The target is an immunoglobulin-like domain-containing protein from Phocaeicola.

Target sequence: MRVVPCVLGTSSDFICVDIFNNSDFRISCGTYYDFQRFQFNKWVDIDFGDMAWEAGIYYINRKRNRVLKCYLNKEKYKYTPGKYRVIKYVTIEKEIYEKRKVVADFILK

Starting nanobody, numbered sequentially along the chain: DVQLQESGGGLVQAGGSLRLSCAASGSIDSLYLVGWWRQAPGKEREFVARIKWSGSIKLADSVKGRFTISIDSAENTLALQMNRLKPEDTAVYYCFAVEYSNYWGQGTQVTVSS

Backbone model:
Amino acid sequence: MRVVPCVLGTSSDFICVDIFNNSDFRISCGTYYDFQRFQFNKWVDIDFGDMAWEAGIYYINRKRNRVLKCYLNKEKYKYTPGKYRVIKYVTIEKEIYEKRKVVADFILK
Amino acid sequence: DVQLQESGGGLVQAGGSLRLSCAASGSIDSLYLVGWWRQAPGKEREFVARIKWSGSIKLADSVKGRFTISIDSAENTLALQMNRLKPEDTAVYYCFAVEYSNYWGQGTQVTVSS
Repeated sequence: MRVVPCVLGTSSDFICVDIFNNSDFRISCGTYYDFQRFQFNKWVDIDFGDMAWEAGIYYINRKRNRVLKCYLNKEKYKYTPGKYRVIKYVTIEKEIYEKRKVVADFILK
Repeated sequence: DVQLQESGGGLVQAGGSLRLSCAASGSIDSLYLVGWWRQAPGKEREFVARIKWSGSIKLADSVKGRFTISIDSAENTLALQMNRLKPEDTAVYYCFAVEYSNYWGQGTQVTVSS
């Protein structure tokens, strides 16, 4: 997974992540994501507080990619310049479904 | 869909302890976030504690040092250990989870008498 320029213009309200399915299976994820900030030589969770997540599922077929928006939720957290990362949680749809996290770093200036 | 069922609520004297459990219909280890919220009569629902799939734990400031949140993978349950209970902890306690949607339990009443 990597942070990419958003196709629908630049926005200060969200980042775009490109998730590439390198596996031989379909993968899925929900709308849920985490942000972390790098502080004091460790990754610290960004707390969005009381946040409801929209119901939804995104599928990515084998060997394909999908770009998703991850909102910064600036009304719930005050961002400062620094190093951040986004975490998505994906399910690999094998005979036994396997969950993994995928991570991408980004800089806020 | 994930179904959540709370248990372990009841009446307890101030300074006492209770342990809440939440049973999940699917694997609790597969949920992105699990936690506890509470609602006192006439008040808005408020955050108590949560644990993320990463293992990251957060507790509300009002319960830090008194409450502990944990997952029992073998029993497929979320627990809230509540110690040194105060009358202001009196509320309906709701189990909450996030995966592809938001899921809420029906709630369990906790009453702390002075």

All structures and effects on binding here are computed predictions, not measurements.

## Round 1

Q: The binder's Y32 (CDR1) rests against target Y32 and Y89, and its W53 (CDR2) against target Y89, K99 and R100. What does Y32H+W53Y do?

A: Computed binding goes up, making this the baseline. H32 keeps the tyrosine contacts, and Y53 holds target Y89 and K99 but not R100. Binder S30 stops packing against target K99. Smaller rings may fit this patch better, though neither substitution is tested alone.

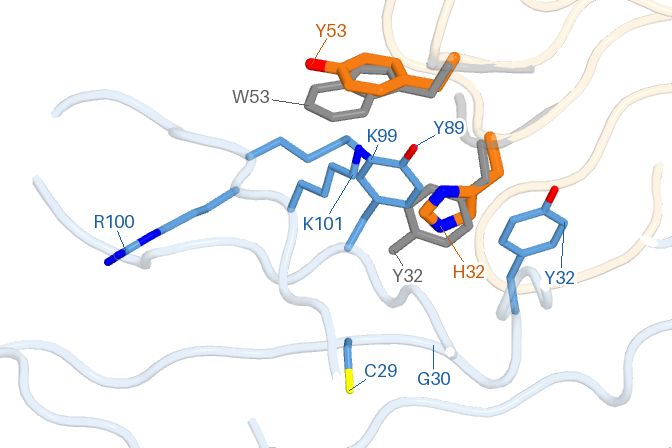
Y32H+W53Y near target Y32, Y89, K99 and R100, with old side chains gray, new ones orange and target residues blue. These views use one predicted model apiece and draw its polar contacts as dashes; the discussion ignores those that don't recur across predictions.

## Round 2

Q: In CDR3, V98 touches target Y32 and W53, and E99 forms a salt bridge with target K99. Y100 lies against target C29, G30 and I57, with a backbone hydrogen bond to G56. How does V98L+E99P+Y100D fare?

A: It is predicted to bind much worse and has no reliable placement. The cause cannot be traced to any one substitution.

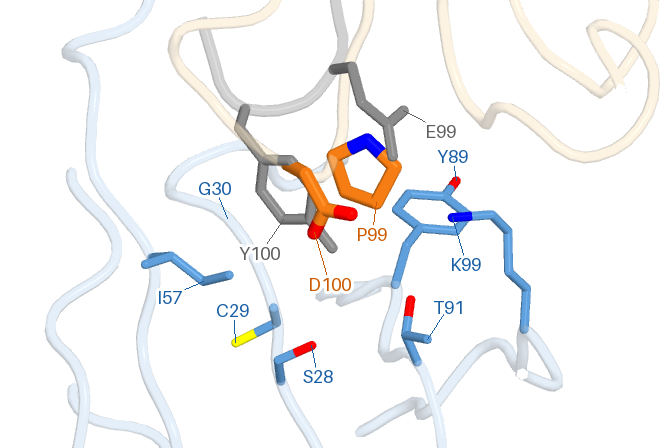
E99P and Y100D with target C29, G30, I57 and K99.

## Round 3

Q: Binder V98 meets target Y32 and W53, while S101 in the same loop sits against target A55. What follows from V98L+S101R?

A: Computed binding goes down. The modelled complex is too uncertain to show whether either longer side chain is responsible.

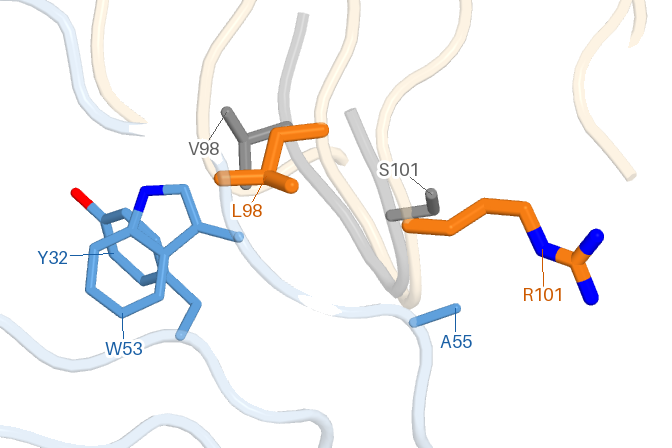
V98L+S101R beside target Y32, W53 and A55.

## Round 4

Q: Binder L33 (CDR1) grazes target Y32, Y100 covers target C29, G30 and I57, and S101 touches target A55. What about L33M+Y100D+S101R?

A: The variant is predicted to bind better and becomes the baseline. M33 settles against target Y32, R101 keeps A55, and D100 only skims target T31 and E54 through G56. Binder H32 gains target K99, while binder N102 gains a hydrogen bond to the target's M51 backbone and stops packing against W53. These shifts may outweigh losing Y100's contacts, but the credit cannot be divided.

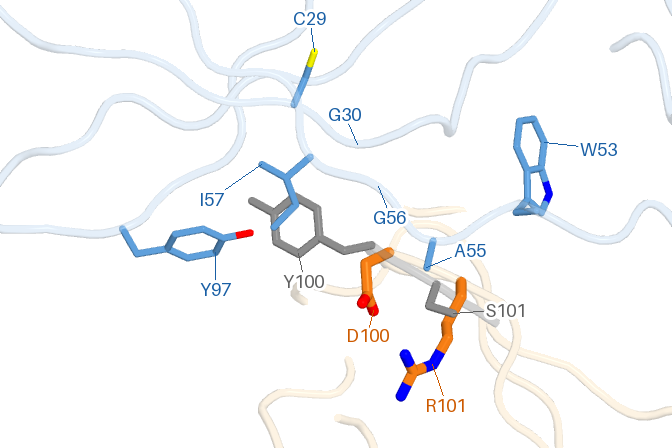
Y100D and S101R among target C29, G30, A55, G56 and I57.

## Round 5

Q: Binder V98 still sits against target Y32 and W53. What does V98L do on its own?

A: Computed binding falls sharply, with no dependable binding position. Leucine is longer and branches farther from the backbone, which may unsettle CDR3 in this particular background.

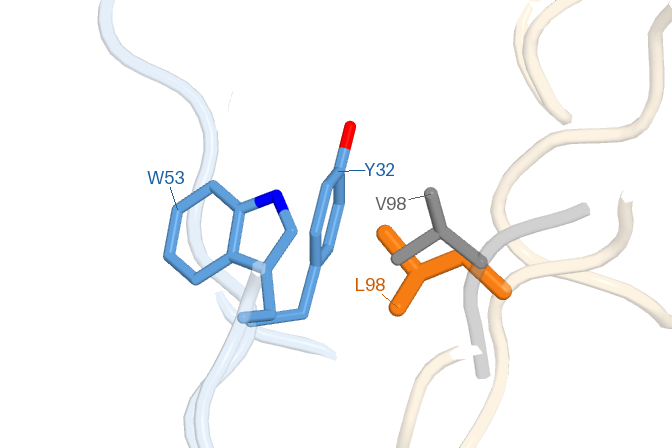
V98L next to target Y32 and W53.

## Round 6

Q: Binder K58 (CDR2) lies against target D47 and forms a salt bridge with it. What is the effect of K58I?

A: The design is predicted to bind far worse. Isoleucine still touches D47 but cannot pair with its charge. Binder R50 also loses its bridge to target D45, and binder H32 its contact with target K99. This acidic patch probably needs a positive partner.

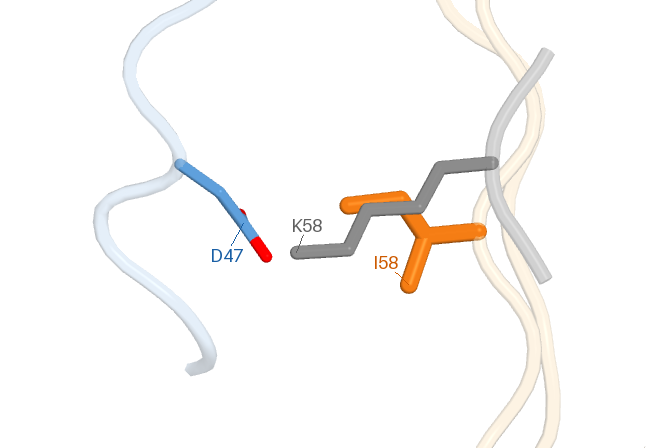
K58I beside target D47.

## Round 7

Q: Binder S54 (CDR2) only brushes target Y89. How does S54Y change things?

A: Computed binding drops steeply. Y54 hydrogen-bonds to target Q36 and D45 and lies against I87 and Y89. However, binder K52 loses its salt bridge to D45, and binder H32 loses target K99. The bulky ring seems to displace interactions worth more than those it adds.

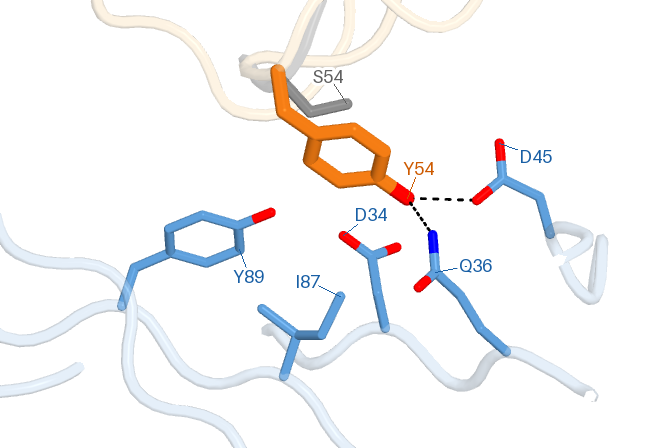
S54Y among target D34, Q36, D45, I87 and Y89.

## Round 8

Q: Binder Y53 touches target Y89 and K99, G55 (CDR2) has no lasting contact, and R101 touches target A55. What comes of Y53F+G55T+R101G?

A: Predicted binding is much weaker, and the nanobody shifts position. F53 meets target Y89 and K101, T55 finds no steady partner, and G101 only skims the surface. Binder K52 loses its packing with target D34 and its bridge to D45, and binder N102 its bond to target M51. Altered loop flexibility from exchanging glycines may contribute.

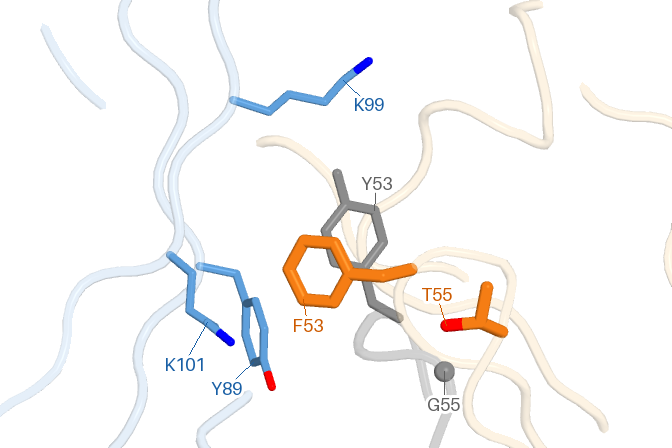
Y53F and G55T, shown with target Y89, K99 and K101.

## Round 9

Q: Binder V98 contacts target Y32 and W53, and binder E99 pairs with target K99. How does the baseline respond to V98L+E99P?

A: It is predicted to bind far worse, with no trustworthy model of the complex. Proline cannot form the salt bridge, but V98L alone already brings a large loss, so E99P's share is unclear.

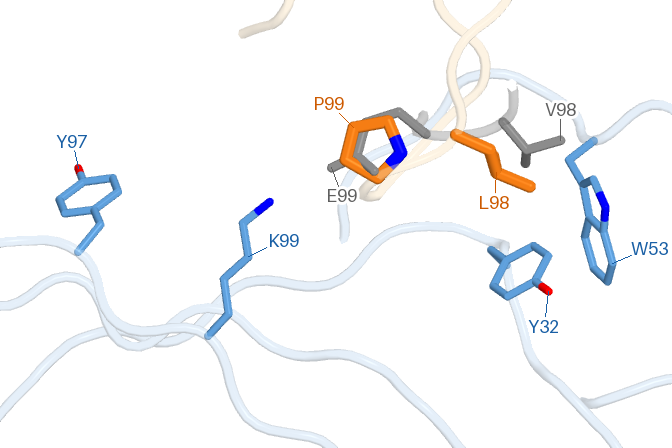
V98L+E99P near target Y32, W53 and K99.

## Round 10

Q: Binder L31 (CDR1) makes no consistent target contact, V98 meets target Y32 and W53, and E99 bridges to target K99. What does L31F+V98L+E99P yield?

A: Computed binding goes up, and this is the new baseline. L98 lies against target Y32 and W53, while F31 and P99 have no steady contacts. Binder H32 loses target K99, and binder K58 keeps its bridge to target D47 with less packing. Only L31F separates this from round 9, so it makes the difference here. The contacts do not explain why; it may influence loop shape.

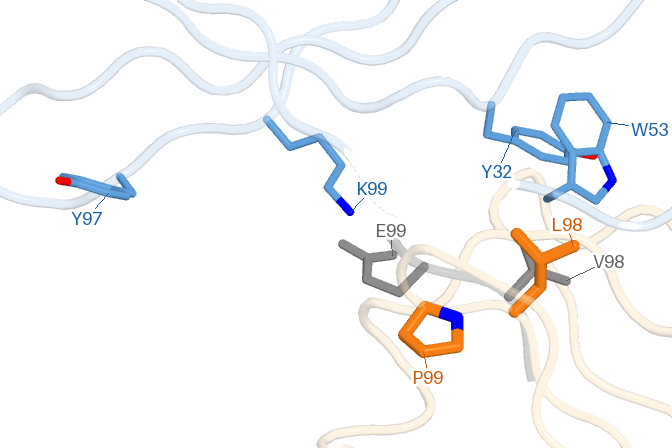
V98L and E99P with target Y32, W53 and K99.

## Round 11

Q: In CDR1, S30 makes a backbone hydrogen bond to target K99, H32 touches target Y32 and Y89, and M33 touches target Y32. What happens with S30E+H32M+M33V?

A: Computed binding goes down by a wide margin, and the binder's position becomes uncertain. Losing the ring at 32 could matter, but the substitutions cannot be separated.

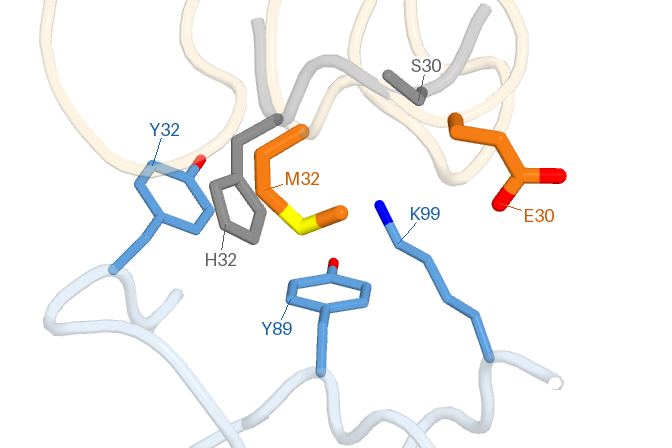
S30E and H32M near target Y32, Y89 and K99.

## Round 12

Q: Binder K58 forms a salt bridge with target D47. What does K58E bring?

A: The variant is predicted to bind much worse. E58 puts a negative charge close to D47, and binder R50 loses its own bridge to that aspartate. Binder M33 and K52 stop packing against target Y32 and D45, respectively. Repulsion is the likely cause, consistent with the need for positive charge suggested by K58I.

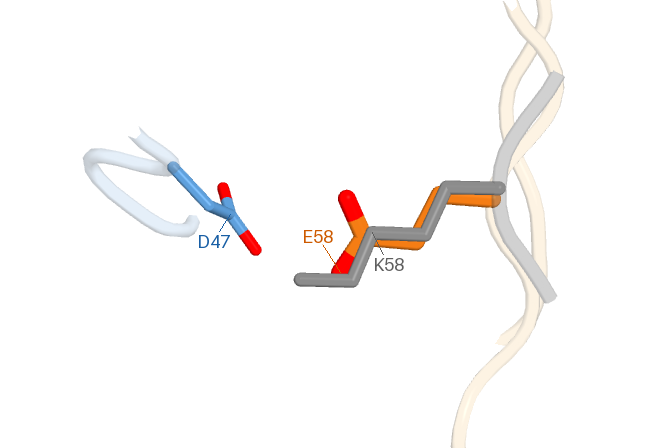
K58E facing target D47.

## Round 13

Q: Binder D100 lightly touches target T31, W53, E54 and A55, and R101 rests on target A55. How does D100K+R101F turn out?

A: There is a large fall in computed binding. No credible arrangement emerges, so the charge reversal and the new ring remain equally possible causes.

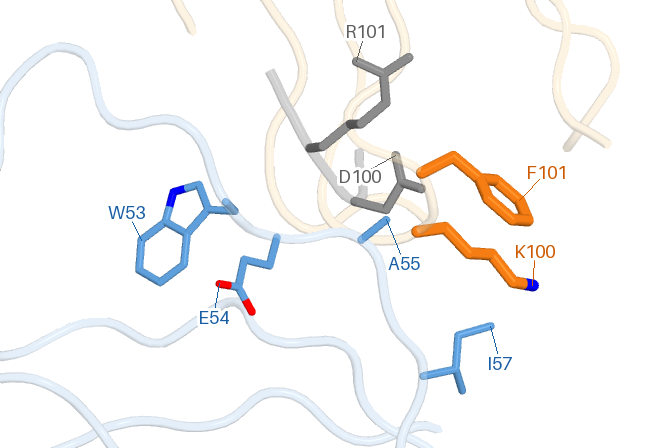
D100K+R101F by target W53, E54, A55 and I57.

## Round 14

Q: Binder M33 lies against target Y32, and R101 against target A55. What is predicted for M33Y+R101F?

A: Computed binding goes far down. Y33 only grazes target Y32, F101 keeps A55, and binder R50 loses its bridge to target D47. The rigid rings may fit less readily than the flexible chains they replace, though neither is tested alone.

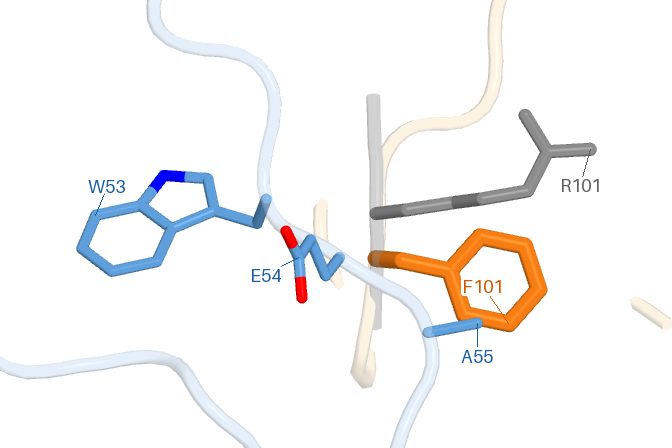
R101F alongside target W53, E54 and A55.

## Round 15

Q: Binder L98 sits against target Y32 and W53. What does L98I do?

A: It is predicted to bind better and takes over as the baseline. I98 touches the same aromatic residues, so the contacts alone do not explain the gain. Like the original valine, isoleucine branches close to the backbone, which may steady the loop while keeping leucine's bulk.

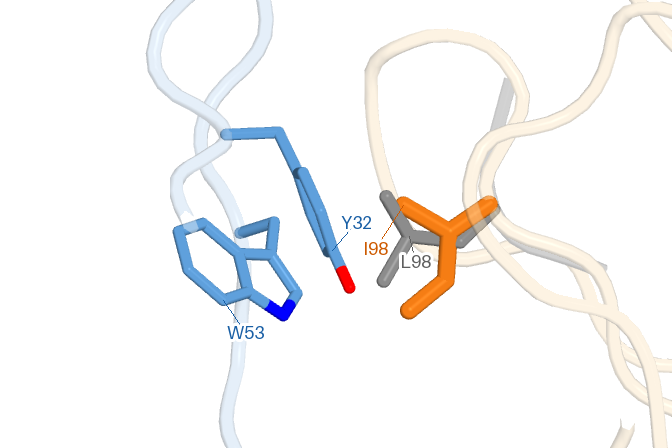
L98I against target Y32 and W53.

## Round 16

Q: Binder R101 now reaches target E54 as well as A55. How does R101L compare?

A: Computed binding goes down. Leucine keeps A55 but loses E54. Arginine's reach and positive charge probably suit the acidic residue better, although no salt bridge is modelled there.

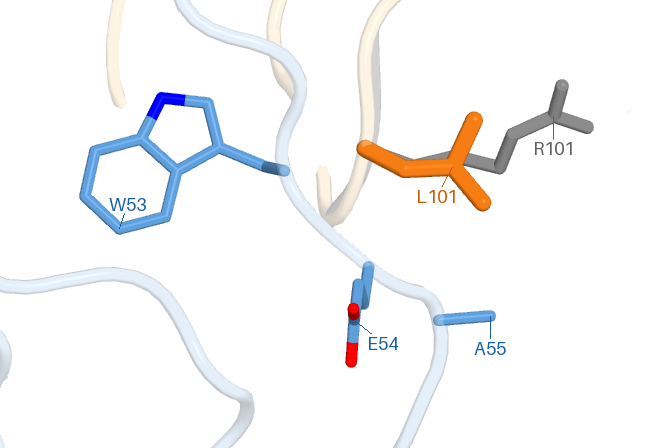
R101L near target W53, E54 and A55.

## Round 17

Q: Binder H32 meets target Y32 and Y89, M33 brushes target Y32, and I98 meets target Y32 and W53. What results from H32Y+M33L+I98Y?

A: The design is predicted to bind far worse and cannot be placed with confidence. The CDR1 substitutions restore starting residues, while Y98 is new. Added bulk around target Y32 may cause crowding, but this is untested.

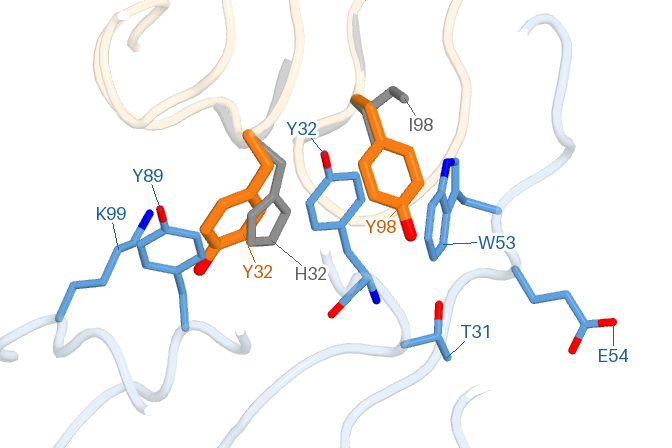
H32Y and I98Y overlaid on the baseline pose, with target Y32, W53 and Y89.

## Round 18

Q: Binder S30 has a backbone hydrogen bond to target K99, and Y53 lies against target Y89 and K99. What does S30D+Y53I do?

A: Computed binding declines heavily. D30 forms a salt bridge with target K99, but I53 touches only Y89, and binder R50 loses its bridge to target D47. The new charge pair apparently cannot make up for these losses.

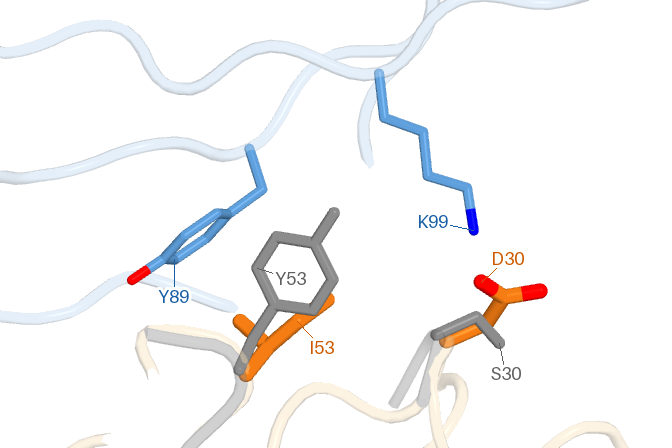
S30D+Y53I beside target Y89 and K99.

## Round 19

Q: Binder S30 hydrogen-bonds to target K99, K52 (CDR2) forms salt bridges with target D34 and D45, and S54 grazes target Y89. How does S30T+K52N+S54L fare?

A: It is predicted to bind much worse, without a settled binding position. Removing K52's charge is a plausible cause, as is added bulk at 54, but neither is isolated here.

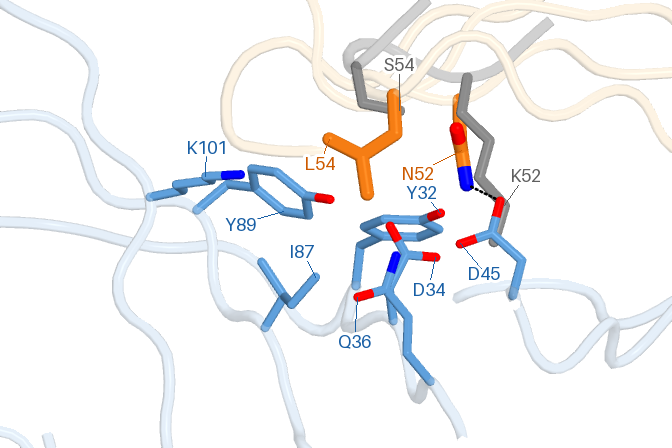
K52N and S54L among target D34, D45, I87 and Y89.

## What the target wants

The best design is the round 15 baseline, carrying L31F+Y32H+L33M+W53Y+V98I+E99P+Y100D+S101R. It is predicted to bind far better than the start, with a confidently modelled interface.

Final sequence: DVQLQESGGGLVQAGGSLRLSCAASGSIDSFHMVGWWRQAPGKEREFVARIKYSGSIKLADSVKGRFTISIDSAENTLALQMNRLKPEDTAVYYCFAIPDRNYWGQGTQVTVSS

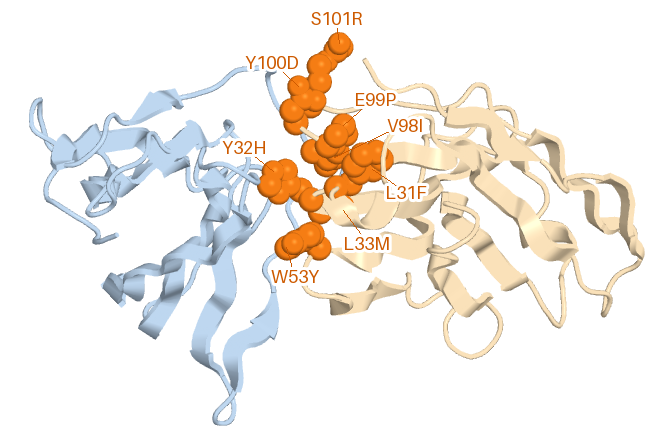
The final complex, with the target pale blue, the binder pale orange and side chains that differ from the start as orange spheres.

The predictions favor positive charge facing the target's aspartates: binder K52 with D34 and D45, R50 with D45 and D47, and K58 with D47. Binder S56 adds a hydrogen bond to D45, and framework W37 rests against target G49 and D50.

At the target's aromatic surface, they favor moderately sized rings, with binder H32 against Y32 and Y89, and binder Y53 against Y89 and K99. Binder 98 does best as a branched hydrophobic residue, with isoleucine preferred to leucine against target Y32 and W53. Nearby, the long, charged binder R101 meets target E54 and A55, and binder N102 hydrogen-bonds to the backbone of target M51 and W53.

The predictions argue against neutralizing or reversing binder K58, putting a bulky ring at 54, or trading R101 for leucine. They also discourage gaining new contacts at the expense of the CDR2 salt bridges, and using leucine at 98 without F31, a residue that appears to matter despite having no steady contact with the target.